# Exploring a minibinder's interface with a DUF4325 protein

Our target is a DUF4325 domain-containing protein from Bacteroidota.

Target sequence: METKNELIFKIMSYSQSPGPRYCDQGDDSGEDFYHSILNYKFYQAYNEKKTLIIDLDGPDGYASSFLDEAFGNLVYDFGKELVENILKVKSEEEPEWIEMLNDTYEEWEKRRKGGKAPKITIEHPEWYRFMNNKLTQKQWIHLSSGK

Starting minibinder: MSIRMQSLINRFLYLLWKAGVENGIDVRLMKANTESYAREGKFKEVIESTIKMLKELGPQNEDYVKRLEKIAKKV

Predicted starting complex, target first:
């Protein structure tokens, strides 16, 4: 079956200089990357029964908070087991990111099991979450309007 | 601080933590001081001091030393 079983996304095509953790801190944030690209690419890989390869090589570098937010949200919405079964991260220039992300997966799985929802700082289009053996697209988190 | 320098600092800090665990060393103070020294333009000196320490601890740290030398060249 395996004529082409990989879906590849290069972060260089998203940004040469990936930004901070949250959208309200600057452009090309981990929050933005997750909600605009990574969530939907992972959903696509799940549906097509493919490996999702996220290639980190090319950009000038990363804030650890960018990577933590993007991939942490992925674990929160899909669970560590499913993420580890589908996702591969390529980082040949900076191999430490692959190792660090394993810690992110562990930490965010604990957060997921504890029900400690991630923060959003702007409204996003509806995104996918895996719950009760089912993928659902909806507004899982609403931006607080304050009073 | 540039994203390039921030990336190098975070990669260094990760390796420092891993090497600390494997050598039985508490590196919390060294990690706390790294950001301060980096703001003073002394990040390369911190890396080289860490390399010296790991070499003195033994040859089991050869991989860490090589990876830290790679980071130091980019600073």
């Amino acid at each position: 079956m395996e004529t082409k079983n990989e879906l590849i996304f290069k972060i260089m095509s998203y940004s040469q200089s990936p930004g901070p953790r949250y959208c309200d801190q600057g452009d090309d944030s981990g929050e933005d990357f997750y909600h605009s690209i990574l969530n939907y690419k992972f959903y696509q890989a799940y549906n097509e029964k493919k490996t999702l390869i996220i290639d980190l090589d090319g950009p000038d570098g990363y804030a650890s908070s960018f990577l933590d937010e993007a991939f942490g949200n992925l674990v929160y919405d899909f669970g560590k087991e499913l993420v580890e079964n589908i996702l591969k991260v390529k980082s040949e220039e900076e191999p430490e990111w692959i190792e660090m992300l394993n810690d992110t997966y562990e930490e965010w799985e604990k957060r997921r099991k504890g029900g400690k929802a991630p923060k959003i700082t702007i409204e996003h289009p509806e995104w996918y979450r895996f719950m009760n053996n089912k993928l659902t697209q909806k507004q899982w988190i609403h931006l607080s309007s304050g009073k | 601080m540039s994203i390039r320098m921030q990336s190098l600092i975070n990669r260094f800090l990760y390796l420092l933590w891993k090497a600390g665990v494997e050598n039985g060393i508490d590196v919390r103070l060294m990690k706390a001081n790294t950001e301060s020294y980096a703001r003073e333009g002394k990040f390369k000196e911190v890396i080289e001091s860490t390399i010296k320490m790991l070499k003195e601890l033994g040859p089991q740290n050869e991989d860490y030393v090589k990876r830290l030398e790679k980071i130091a060249k980019k600073v």

Every structure here is a computed prediction, and every outcome is calculated at the modelled interface rather than measured.

## p.Gln6Glu

We begin in binder helix 1, where Gln6, resting against target Ala63, becomes glutamate. The calculation strongly disfavors this mutant, and no reliable binding pose emerges. Size hardly changes, so the likely problem is adding negative charge near an already acidic site.

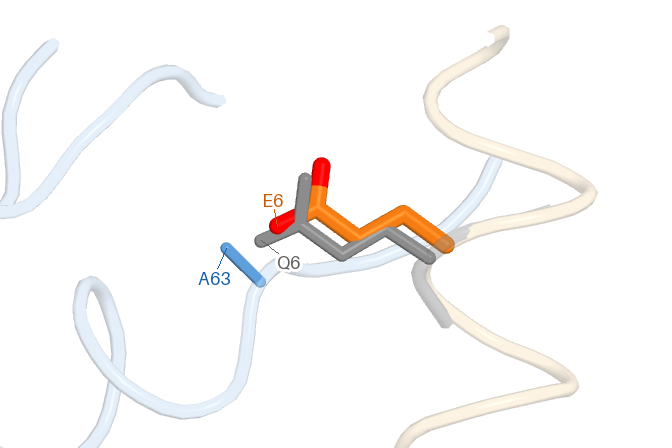
Here is p.Gln6Glu beside target Ala63, with the old side chain gray, the new one orange and target residues blue. The close-ups each come from a single predicted structure, whose polar contacts are dashed; some don't hold up in repeat predictions, and the text doesn't count them.

## p.Asn10Lys + p.Arg67Glu

Binder Asn10 touches target Ser64 and Trp97, while Arg67, on binder helix 4, forms salt bridges with target Glu96 and Glu99. Changing both has a large negative predicted effect and leaves the pose uncertain. Glutamate facing glutamates suggests repulsion, although we cannot separate the two substitutions.

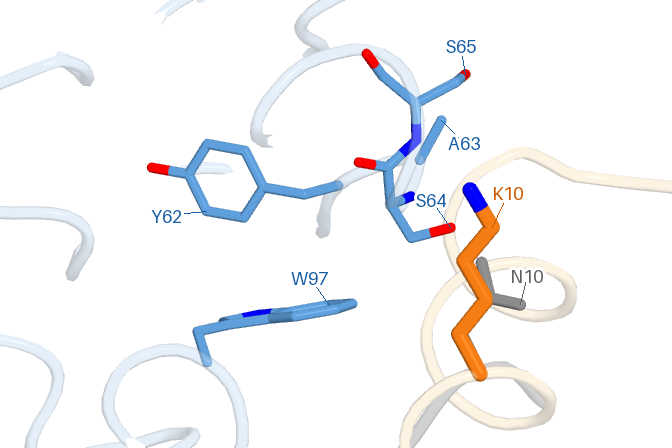
The p.Asn10Lys substitution is overlaid on the parent pose near target Ser64 and Trp97.

## p.Arg11Lys

Binder Arg11 lies against target Trp97 and pairs with target Glu94 and Glu96. Lysine keeps the charge on a shorter side chain. It is heavily disfavored, with no dependable pose. Arginine's broad guanidinium group may engage both carboxylates in a way a single amine cannot.

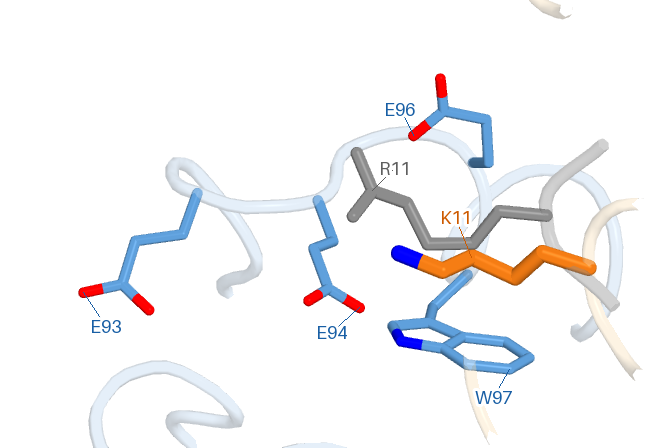
We see p.Arg11Lys among target Glu93, Glu94, Glu96 and Trp97.

## p.Ser7Ala

Now we remove the hydroxyl of binder Ser7, a residue that touches target Gly61 and hydrogen-bonds to the target's Tyr62 backbone and Glu94. The predicted effect is strongly negative. The binder has no clear placement, suggesting that those hydrogen bonds help locate helix 1.

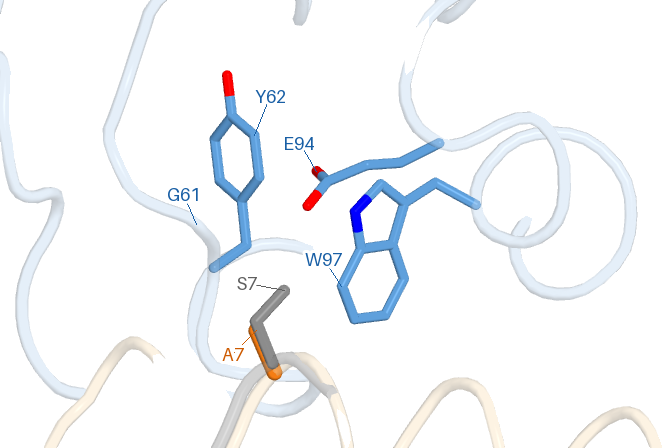
On the parent pose, p.Ser7Ala faces target Gly61, Tyr62, Glu94 and Trp97.

## p.Ile3Leu + p.Tyr14Asp

Binder Ile3 nestles against target loop residues Ser17, Tyr62 and Ala63; binder Tyr14 covers Glu96, Glu99 and Met100 on a target helix. This mutant fares far worse in the calculation and yields no trustworthy complex. Trading a ring for an acid beside glutamates is a plausible cause, but leucine's different branching could also matter.

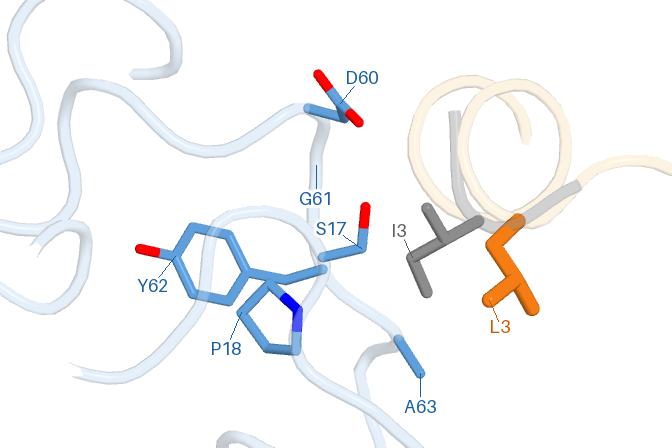
The p.Ile3Leu substitution is superimposed on the parent pose near target Ser17, Tyr62 and Ala63.

## p.Ser7Lys + p.Asn10Lys

Here lysines replace binder Ser7, which hydrogen-bonds to target Tyr62 and Glu94, and binder Asn10, beside target Ser64 and Trp97. The pair is strongly disfavored, and the pose is unresolved. Positive charge might suit an acidic target, but these positions may lack room for long side chains.

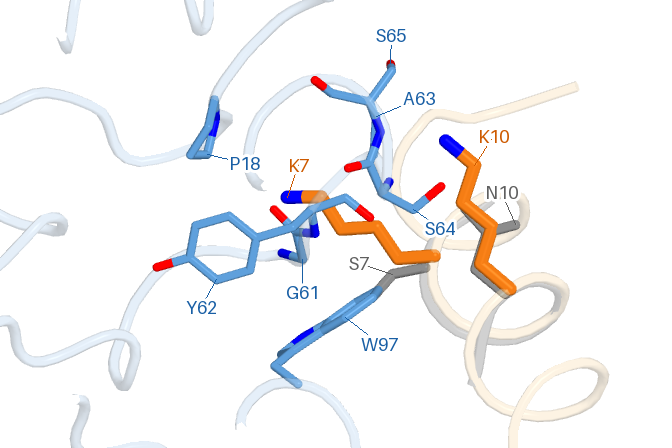
The parent pose carries p.Ser7Lys + p.Asn10Lys near target Gly61, Tyr62, Ser64 and Trp97.

## p.Trp17Lys

Farther along binder helix 1, Trp17 only grazes target Asp103. With lysine here, the predicted effect is positive, and this mutant becomes the parent sequence. Lys17 also just brushes that aspartate. Elsewhere, binder Tyr14 gains a hydrogen bond to target Glu99, and binder Asn10 loses contact with target Ser64. Longer-range attraction to the acidic surface may explain the benefit.

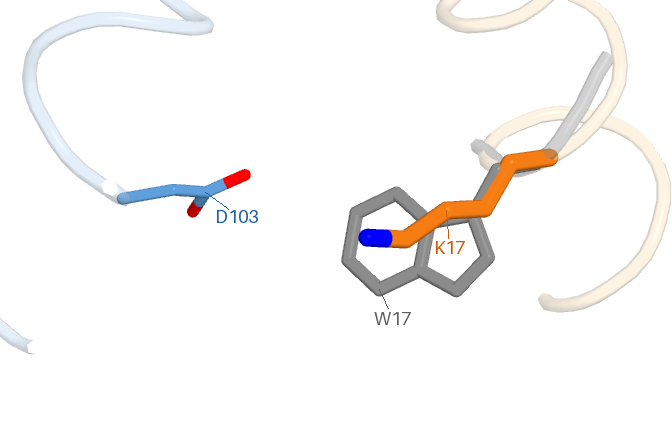
This view shows p.Trp17Lys with target Asp103.

## p.Asn33Leu

On binder helix 2, Asn33 makes no lasting contact with the target. Leucine is disfavored, so asparagine stays. The new side chain makes no steady contact either, yet binder Ile3 gains target Asp60 and Gly61, binder Arg11 loses target Trp97, and binder Lys70 loses a hydrogen bond to the target's Glu93 backbone. The effect is presumably indirect.

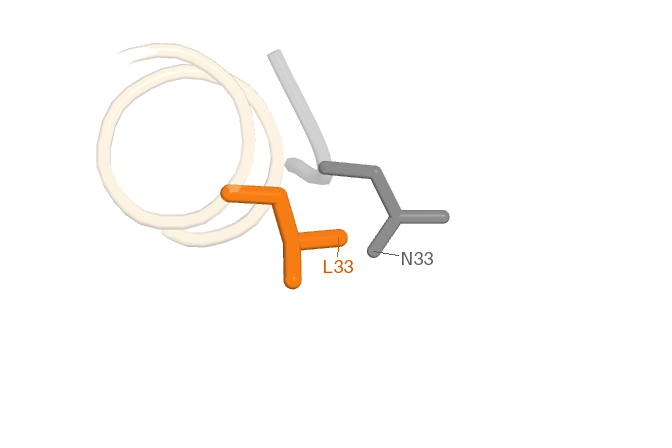
Here is p.Asn33Leu, with no target residue near enough to draw.

## p.Asn10Ile + p.Lys70Trp

Binder Asn10 touches target Trp97, and Lys70, on binder helix 4, hydrogen-bonds to the target's Glu93 backbone. Making both hydrophobic has a sharply negative predicted effect, with no convincing pose. Isoleucine's branching, tryptophan's bulk or the missing amine could each be responsible.

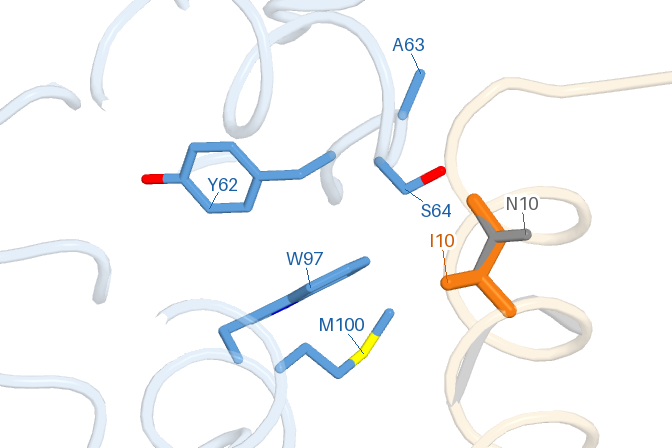
Laid onto the parent pose, p.Asn10Ile appears near target Ser64, Trp97 and Met100.

## p.Met5Leu + p.Asn10Ser

In binder helix 1, Met5 has no steady target partner, while Asn10 meets target Trp97. The calculation favors this pair, and both substitutions join Lys17 in the parent sequence. Ser10 keeps the tryptophan contact, Leu5 remains unengaged, and binder Lys70 loses its bond to target Glu93. Perhaps a smaller residue fits better beside the ring, or leucine steadies the helix; neither substitution can claim the credit alone.

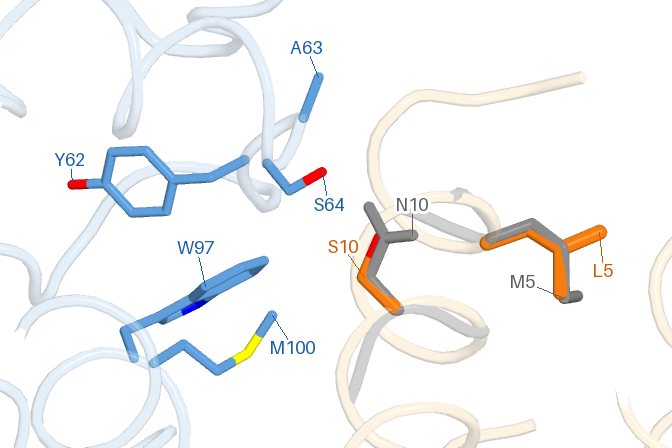
We see p.Met5Leu + p.Asn10Ser with target Tyr62, Ser64, Trp97 and Met100.

## p.Ser7Ala in the updated parent sequence

With serine now at binder position 10, we return to Ser7, which touches target Gly61 and hydrogen-bonds to the target's Tyr62 backbone. Alanine is again strongly disfavored, and no reliable pose appears. The same result in both backgrounds strengthens the case for the hydroxyl.

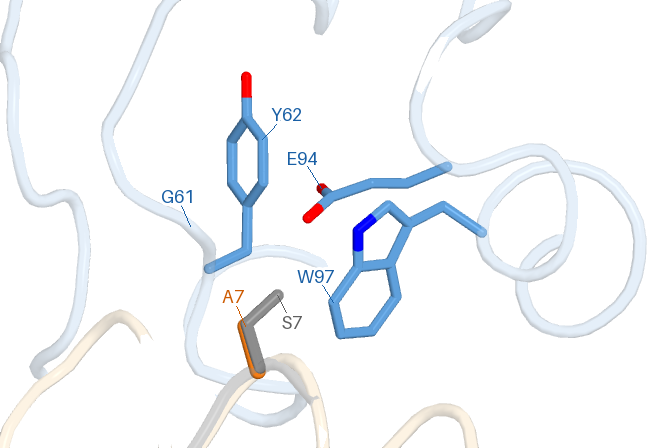
The p.Ser7Ala substitution is overlaid on the updated parent pose beside target Gly61, Tyr62, Glu94 and Trp97.

## p.Leu15Gln

Binder Leu15 leans against target Glu96, and glutamine offers a polar alternative. The predicted effect is large and negative, leaving the binder's placement in doubt. Leucine may cover the glutamate's nonpolar stem or support the binder's own fold, jobs less suited to an amide.

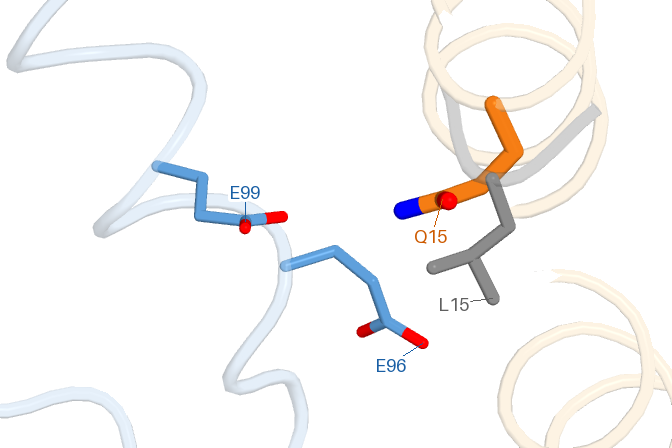
Target Glu96 and Glu99 appear beside p.Leu15Gln.

## p.Arg67Lys

Binder Arg67 rests on target Glu96 and bridges to both it and Glu99. Lysine comes out far behind in the calculation, retaining only the Glu99 salt bridge. Binder Tyr14 trades its contact with target Glu96 and its hydrogen bond to Glu99 for bonds to the Glu99 backbone and Asp103, while binder Lys18 pairs with target Asp103. These gains apparently cannot replace the grip on Glu96.

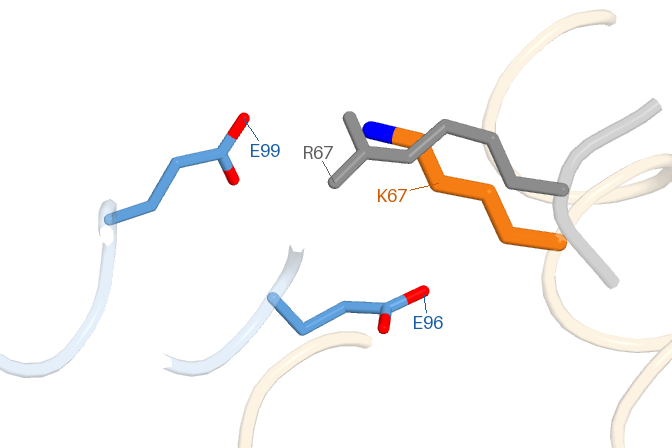
Here p.Arg67Lys is shown with target Glu96 and Glu99.

## p.Tyr14Lys + p.Leu15Lys

Binder Tyr14 and Leu15 both touch target Glu96; the tyrosine also contacts target Met100 and hydrogen-bonds to target Glu99. Lysines here are heavily disfavored and give no dependable pose. Complementary charge seems a poor exchange for close packing, though either substitution could dominate.

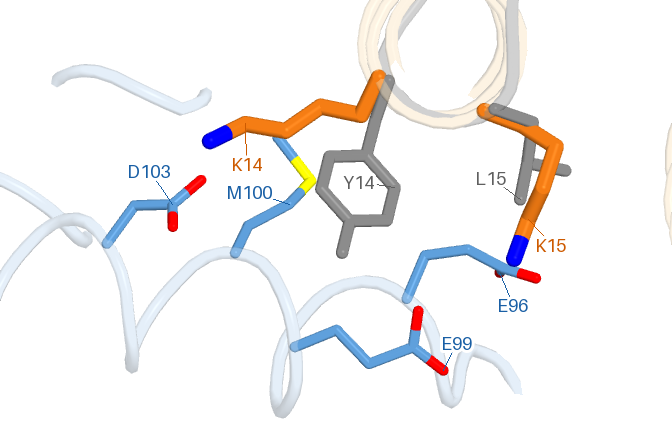
On the parent pose, p.Tyr14Lys + p.Leu15Lys faces target Glu96, Glu99, Met100 and Asp103.

## p.Arg67Phe

An aromatic ring now replaces binder Arg67, the salt-bridge partner of target Glu96 and Glu99. The predicted effect is strongly negative, and the complex is uncertain. Phenylalanine cannot form either bridge. Taken with the lysine mutant, this suggests that both arginine's charge and its shape matter.

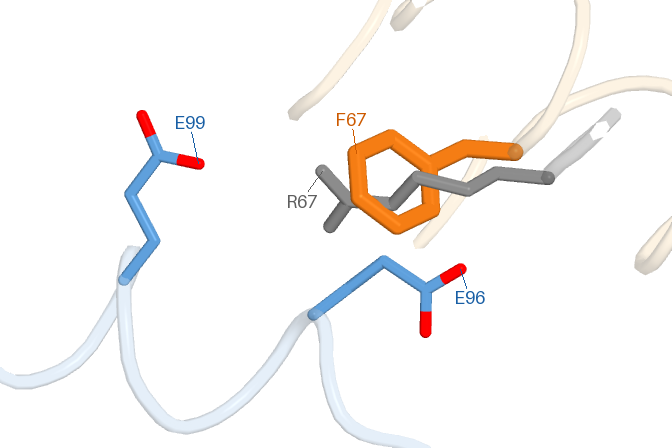
This close-up shows p.Arg67Phe near target Glu96 and Glu99.

## p.Leu8Ala

Binder Leu8, on helix 1, has no persistent target contact. Trimming it to alanine is favored by the calculation, and we carry it forward. Ala8 makes no steady contact either, but binder Arg4 and Lys18 gain salt bridges to target Asp60 and Glu99, respectively. Binder Lys70 regains the target's Glu93 backbone, while binder Ser7 loses its hydrogen bond to target Tyr62. Less bulk may let the helix settle differently.

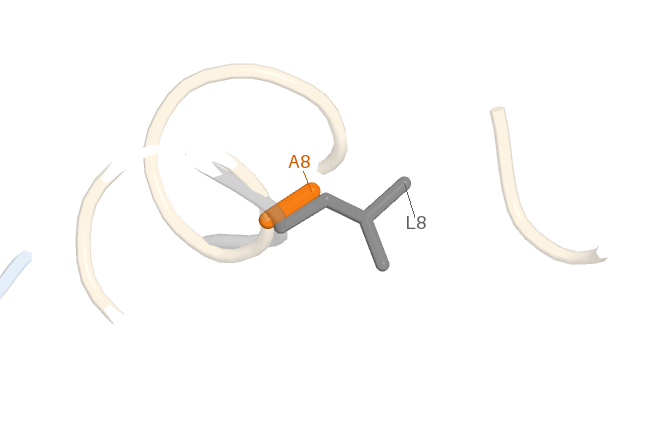
We see p.Leu8Ala, with no target residue close enough to include.

## p.Tyr14Met

Binder Tyr14 lies across target Glu96, Glu99 and Met100, hydrogen-bonding to Glu99. The calculation strongly disfavors methionine, so tyrosine stays. Met14 still touches target Glu96 and Met100 but loses Glu99, suggesting that hydrophobic contact alone cannot replace the ring and its hydroxyl.

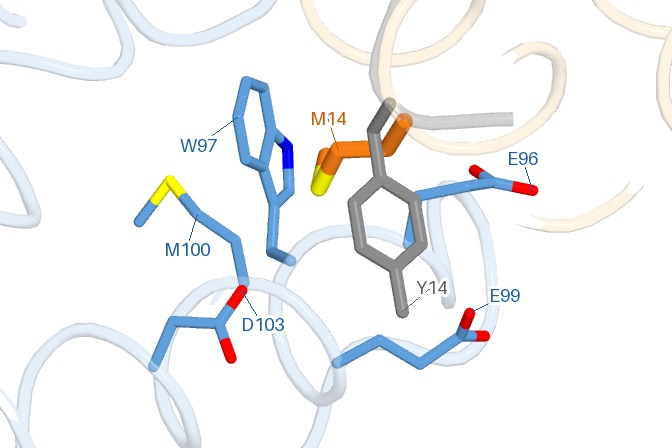
Here p.Tyr14Met sits near target Glu96, Trp97, Glu99, Met100 and Asp103.

## p.Met5Leu + p.Leu8Ala + p.Asn10Ser + p.Trp17Lys

These four substitutions make up the best design, which is strongly favored over the start and has a confidently predicted interface.

Final sequence: MSIRLQSAISRFLYLLKKAGVENGIDVRLMKANTESYAREGKFKEVIESTIKMLKELGPQNEDYVKRLEKIAKKV

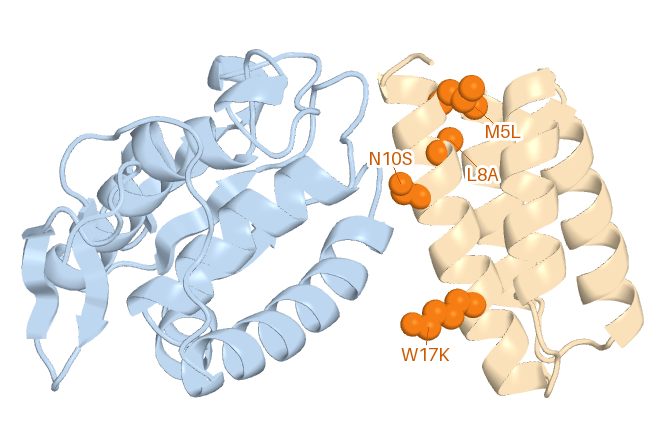
The whole final complex shows the target in pale blue, the binder in pale orange and the substituted side chains as orange spheres.

So what does this target want? The predictions favor a binder whose helices 1 and 4 combine close packing with well-placed positive charge. Against the target loops, they favor hydrophobic Ile3, never varied alone, and the small hydroxyl of Ser7, which ends up hydrogen-bonded to target Glu94. Against the acidic stretch from target Glu94 to Glu99, they favor arginines at binder positions 11 and 67, tyrosine at 14 and leucine at 15. A small serine at binder position 10 is compatible with target Trp97.

Around this core, binder Arg4, Lys18 and Lys74 pair with target Asp60, Glu99 and Glu94, respectively, and binder Lys70 bonds to the target backbone at Glu92 and Glu93.

The predictions argue against adding acids to the binding face, shortening the central arginines to lysine, removing the Ser7 hydroxyl or replacing closely packed residues with lysines. The favored single substitutions, Lys17 and Ala8, lie at the edge of the interface or outside it, leaving the central side chains in place.